# Nanobody mutations against TusB

The target is the sulfurtransferase TusB from unclassified Gammaproteobacteria.

Target sequence: MILHTINKPEKLLSCTELIEDSDLVLLMEDGVYLANDPIPGVVHALSTDVLARGFKILEKQKTKLIDYKEFVGLTCRADKICAWF

Starting nanobody, numbered sequentially: QVQLVESGGGLVQAGGSLRLSCAASGFDFSDYTMRWYRQAPGKEREWVAAISFSLGPAYYADSVKGRFTISRDNAKNTVYLQMNSLKPEDTAVYYCNVYLRESGGYISAYWGQGTQVTVSA

Here is the predicted structure of the unmutated complex.
Amino acid sequence: MILHTINKPEKLLSCTELIEDSDLVLLMEDGVYLANDPIPGVVHALSTDVLARGFKILEKQKTKLIDYKEFVGLTCRADKICAWF
Amino acid sequence: QVQLVESGGGLVQAGGSLRLSCAASGFDFSDYTMRWYRQAPGKEREWVAAISFSLGPAYYADSVKGRFTISRDNAKNTVYLQMNSLKPEDTAVYYCNVYLRESGGYISAYWGQGTQVTVSA
């Protein structure tokens, strides 16, 4: 199980085929603009980065807002971290 | 069947303006983020701009901020790219794009055929 961190929205094209359905995804920094897009895996977004940009995650998108403590939890669960910045 | 059809490209002098359109069909347009990409000869396709399906933001690559404006008309299933202050380095084929979740859960990227923009010095 891989944790993919996505820091830039332009990385979507590069990463989509490499993310498996069981992988964890964390959207952070400008990557949070992807929060309302279809993204493979179990998708999370840092709440502070979403709030800083002033937009909503729509309920039909299953992206979960998490804090930094929960982010640390994801890093502990993953076998490997793949960063897309 | 998903179809994206770009139009509005052409030849323009540096400092000029063009407006691109992308007519979309075959999916519920108002539910999805629409994007513009571009590809210059011999270069990788690069992201230009995106507009969310919500009242959320439009957002842009650094190279076009302040010069390009993306907008959408959900009643016409059309996304637009207003390109102002054009530079020769904006010369590229411009593509409209959407990512959709398919039946079966996987995600597909769909692309139009592209429209050529050429900016002369």

All structures and effects here come from computer prediction, and real binding may differ.

## Round 1: D31V and T33R

What do D31V and T33R do in CDR1?

They are predicted to weaken binding greatly, and the variant cannot be placed reliably. Originally, D31 forms a salt bridge with target K60 and T33 hydrogen-bonds to target D37. Valine cannot make that bridge, and arginine may be too long to replace threonine.

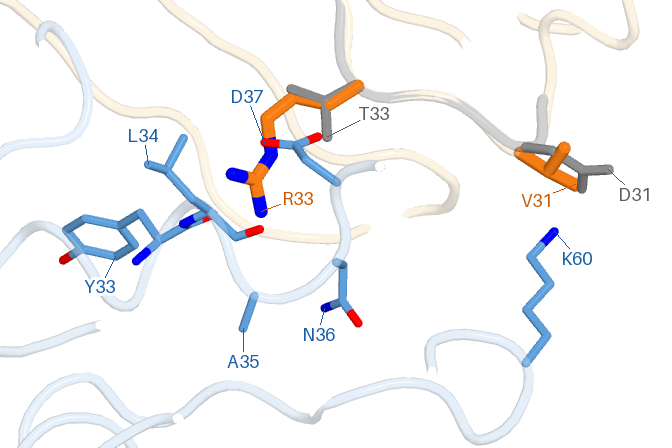
T33R and D31V, overlaid on the earlier pose near target D37 and K60, with old side chains gray, new ones orange and target residues blue. Each close-up shows one of several predicted models, with close polar atoms joined by dashes; a bond that most other predictions lack is treated as absent in the text.

## Round 2: R35K and Y99R

How do R35K in CDR1 and Y99R in CDR3 fare?

Predicted affinity rises sharply, making this the parent sequence. K35 keeps the salt bridge to target D37, though binder T33 loses its hold there. Y99 only rested against target L12. R99 also bridges to D37, lies against P38, and hydrogen-bonds to T16 and the P38 backbone. These additions probably explain the gain, although neither mutation is tried alone.

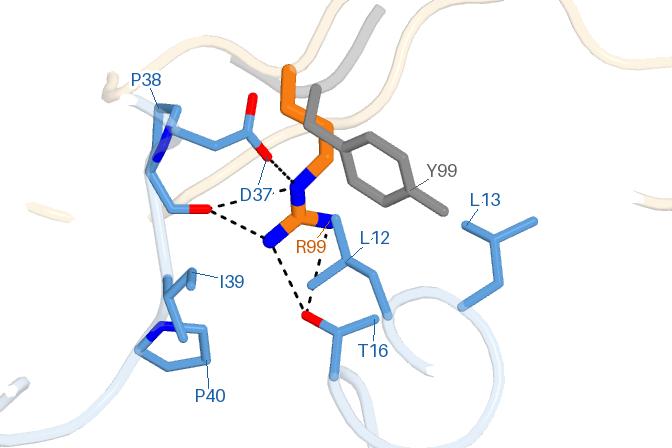
Y99R beside target L12, T16, D37 and P38.

## Round 3: P57R and L100I

What follows from P57R in CDR2 with L100I in CDR3?

Modelled binding is far weaker, with no dependable arrangement of the complex. P57 sat against target Y33 and F55, while L100 had no lasting contact. A flexible, charged arginine may be a poor substitute for proline beside those aromatic rings.

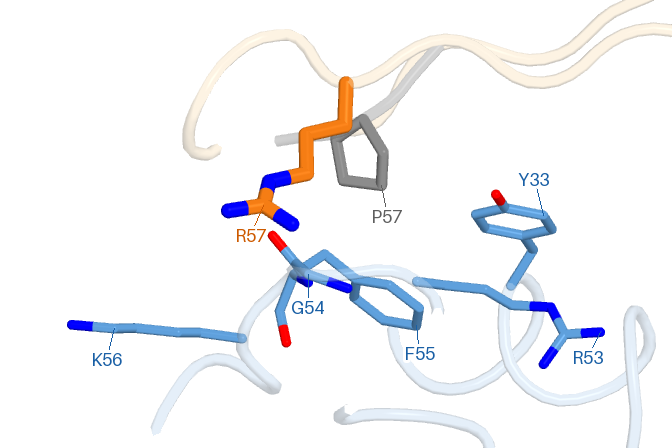
P57R, overlaid on the earlier pose near target Y33 and F55.

## Round 4: Y59F and R99S

What about Y59F in CDR2 alongside R99S?

Predicted affinity falls steeply, and the binder shifts. F59 still meets target P9 and Y33 and adds E10, but lacks the hydroxyl that bonded to the Y33 backbone. S99 retains only the contact with target P38. Both mutations remove polar links, so either could be responsible.

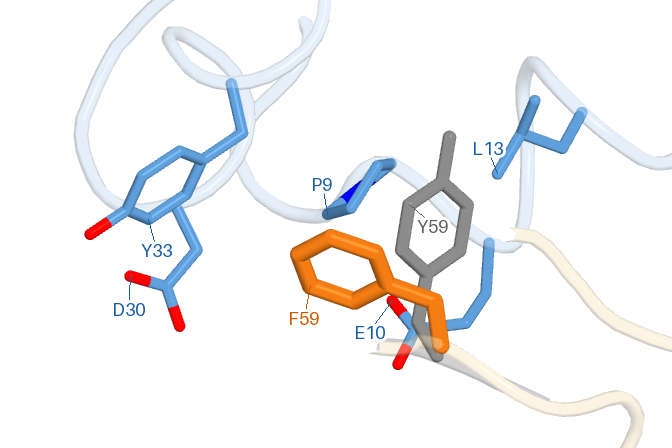
Y59F near target P9, E10 and Y33, with the old binder overlaid on the new pose.

## Round 5: D31N and K35R

How does CDR1 respond to D31N and K35R?

The pair is predicted to weaken binding substantially. Neutral N31 gives up the salt bridge to target K60 and only grazes L58. R35 still bridges to target D37, but binder R99 no longer does, suggesting that the arginines compete for that carboxylate.

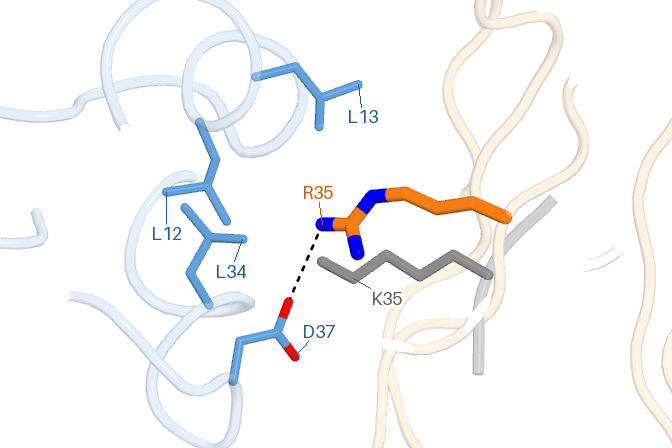
K35R beside target L34 and D37.

## Round 6: Y59K and R99I

Where do Y59K and R99I lead?

Expected affinity drops heavily, and the binding position becomes uncertain. Lysine removes the ring that lay against target P9 and Y33. Isoleucine cannot reproduce the polar links from R99 to target T16, D37 and P38.

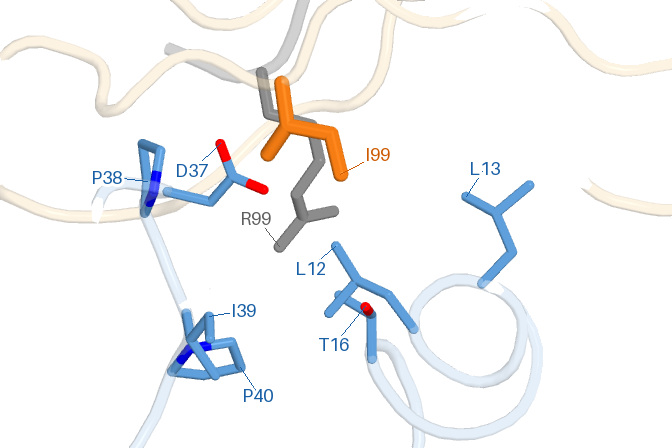
R99I near target L12, T16, D37 and P38.

## Round 7: T33A and K35R

What happens when T33A accompanies K35R?

Binding is predicted to be much weaker, and no trustworthy complex emerges. T33 only brushed target N36 and D37, whereas K35 formed a salt bridge with D37. Crowding between R35 and binder R99 is plausible, but alanine may contribute too.

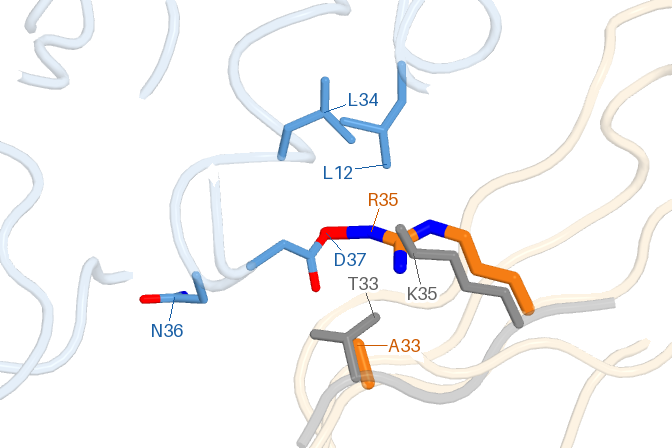
K35R and T33A near target N36 and D37.

## Round 8: Y32L and Y59I

What comes of Y32L in CDR1 with Y59I?

Predicted affinity falls. Binder position 32 has no consistent contact before or after. I59 still touches target P9 and Y33 but cannot hydrogen-bond to the Y33 backbone, a likely cost. Binder F53 also leaves target N36, and R99 leaves target L12.

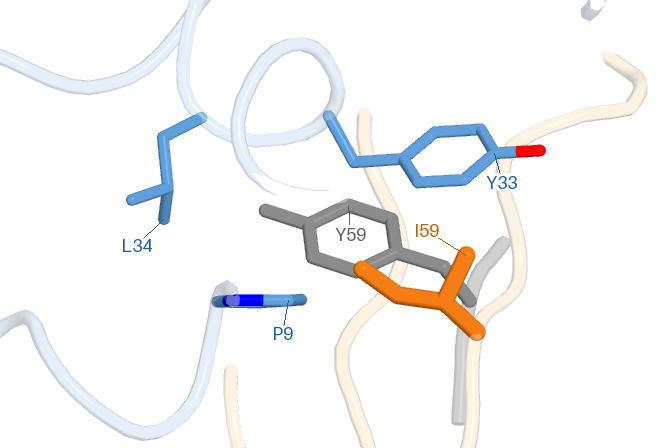
Y59I beside target P9 and Y33.

## Round 9: F53D and L100I

How does F53D in CDR2 combine with L100I?

Together they are predicted to strengthen binding, and both enter the parent sequence. F53 lay against target N36 and L58. D53 keeps L58 and adds a salt bridge to K60. Since I100 merely skims target P38, the new charge pair is the likelier explanation.

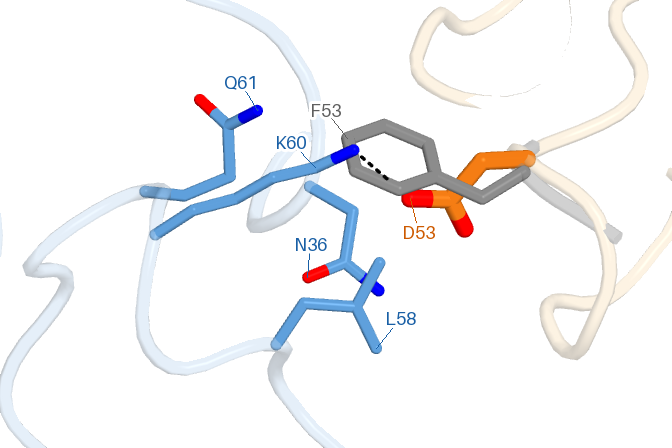
F53D near target N36, L58 and K60.

## Round 10: P57R and Y106D

What is the effect of P57R with Y106D in CDR3?

Computed affinity falls a long way. R57 stays against target Y33 and hydrogen-bonds to the G54 backbone, but loses F55. Binder D53 parts from target L58, and the D31 backbone loses a hydrogen bond to target K60. Position 106 makes no regular contact either way, so disturbance around CDR2 seems the more direct cause.

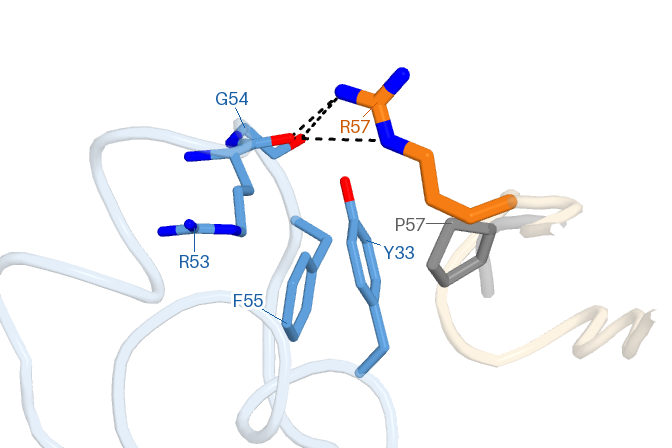
P57R beside target Y33, G54 and F55.

## Round 11: P57R and G104P

And P57R with G104P in CDR3?

This pair is predicted to weaken binding markedly. R57 keeps target F55 and bonds to the R53 backbone, but gives up Y33. P104 gains only a glancing contact with target K62 and may constrain its loop. Arginine again covers the aromatic pair less fully than proline, though it is never tried alone.

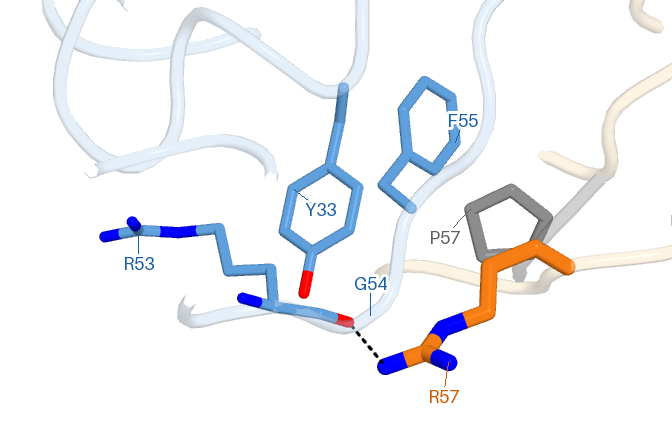
P57R near target Y33, R53 and F55.

## Round 12: D53Y and Y59R

What do D53Y and Y59R mean for CDR2?

Predicted affinity plunges, and the variant finds no convincing placement. Tyrosine at 53 removes the charge that paired with target K60, while arginine at 59 removes the ring beside target P9 and Y33.

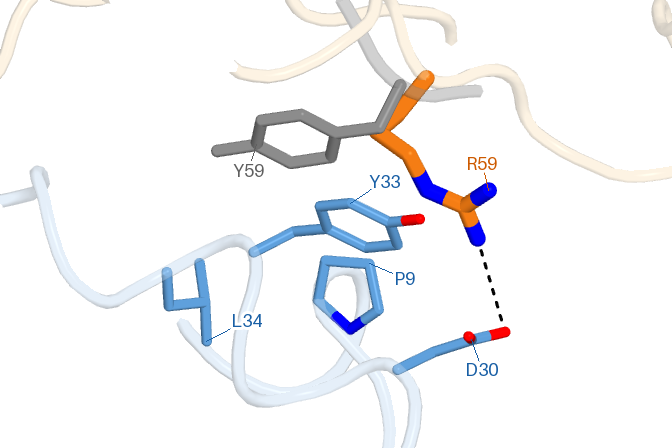
Y59R near target P9 and Y33.

## Round 13: I100Y and I107A

How do I100Y and I107A play out in CDR3?

Modelled binding weakens considerably. Y100, like I100, makes only slight contact with target P38. I107 spanned target P38, I39 and P40, but alanine reaches just P38. Poorer coverage of this nonpolar loop probably accounts for much of the loss.

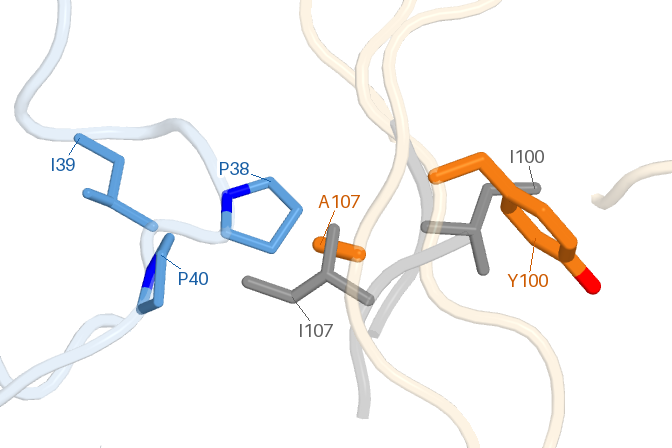
I107A and I100Y beside target P38, I39 and P40.

## Round 14: Y32I and Y59K

What results from Y32I and Y59K?

There is a large fall in predicted affinity. Position 32 still has no stable contact. K59 touches target Y33 but loses P9 and the backbone hydrogen bond, and binder D53 slips off target L58. Tyrosine's combination of ring and hydroxyl appears hard to replace.

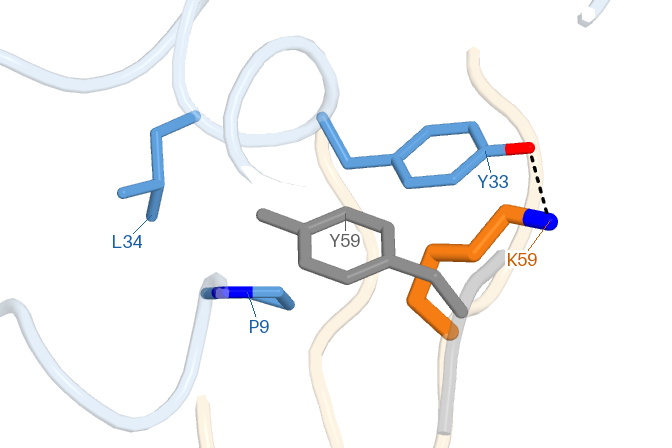
Y59K beside target P9 and Y33.

## Round 15: S52I and D53E

What do the CDR2 neighbours S52I and D53E change?

Predicted affinity rises, and this variant becomes the parent sequence. S52 hardly reached target N36, whereas I52 nestles against N36, F55 and L58. E53 preserves the contact with L58 and the salt bridge to K60. The added nonpolar surface probably helps, though the longer acid may share the credit.

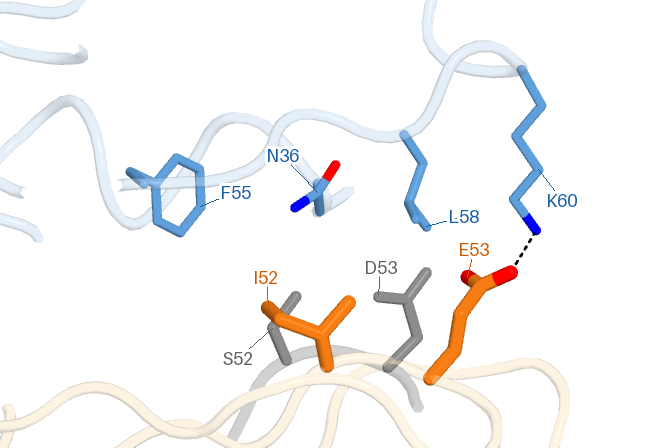
D53E and S52I near target N36, F55, L58 and K60.

## Round 16: P57F and Y59D

How does the binder take P57F and Y59D?

They are predicted to weaken binding severely, leaving its placement unresolved. In the current parent sequence, P57 has no persistent contact, while Y59 lies against target Y33 and F55 and hydrogen-bonds to the K56 backbone. Aspartate puts a charge beside those rings, and losing proline may reshape CDR2.

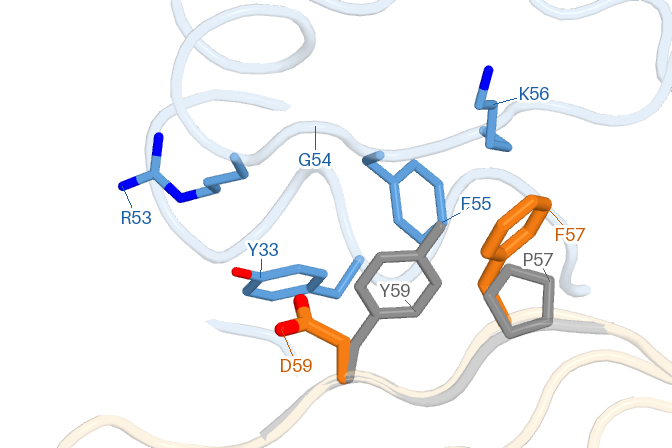
Y59D and P57F, overlaid on the earlier pose near target Y33, F55 and K56.

## Round 17: T33F and K35R

What happens with T33F and K35R?

Expected affinity is far lower, and the complex cannot be modelled with confidence. T33 lightly touched target N36 and D37, and K35 bridged to D37. Two larger side chains may overfill that space.

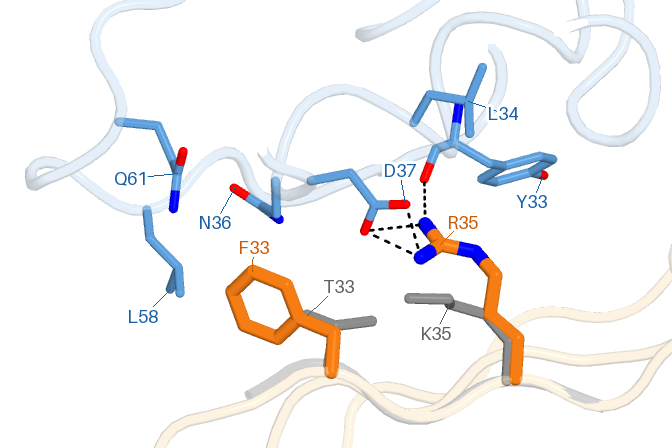
T33F and K35R near target N36 and D37.

## The final design

The best design comes from round 15 and carries R35K, S52I, F53E, Y99R and L100I relative to the start. Its predicted binding is far stronger, and its interface is modelled with confidence.

Final sequence: QVQLVESGGGLVQAGGSLRLSCAASGFDFSDYTMKWYRQAPGKEREWVAAIIESLGPAYYADSVKGRFTISRDNAKNTVYLQMNSLKPEDTAVYYCNVRIRESGGYISAYWGQGTQVTVSA

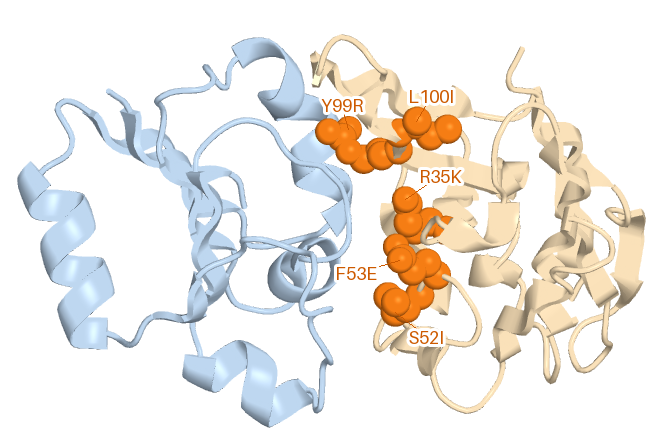
The final complex, with the target pale blue, the binder pale orange and side chains that differ from the start as orange spheres.

## What does TusB want from a binder?

The predictions favor complementary charges: lysine at binder position 35 for target D37, and an acid at 53 for target K60. They also favor arginine at 99, which in the final design lies against target L12, D37 and P38 and hydrogen-bonds to T16 and the P38 backbone.

Nonpolar and aromatic side chains carry much of the rest. Binder I52 meets target N36, F55 and L58, Y59 covers target Y33 and F55 while donating a hydrogen bond, and I107 spans target P38 to P40. In the framework, Y37, R45 and W111 rest on target L13, W47 meets target P9 and Y33, and E44 pairs with target K11.

With the caution that mutations always come in pairs, the predictions argue against replacing binder T33, P57, Y59 or R99, removing the charge at 31, shrinking I107, or putting arginine at 35 alongside R99.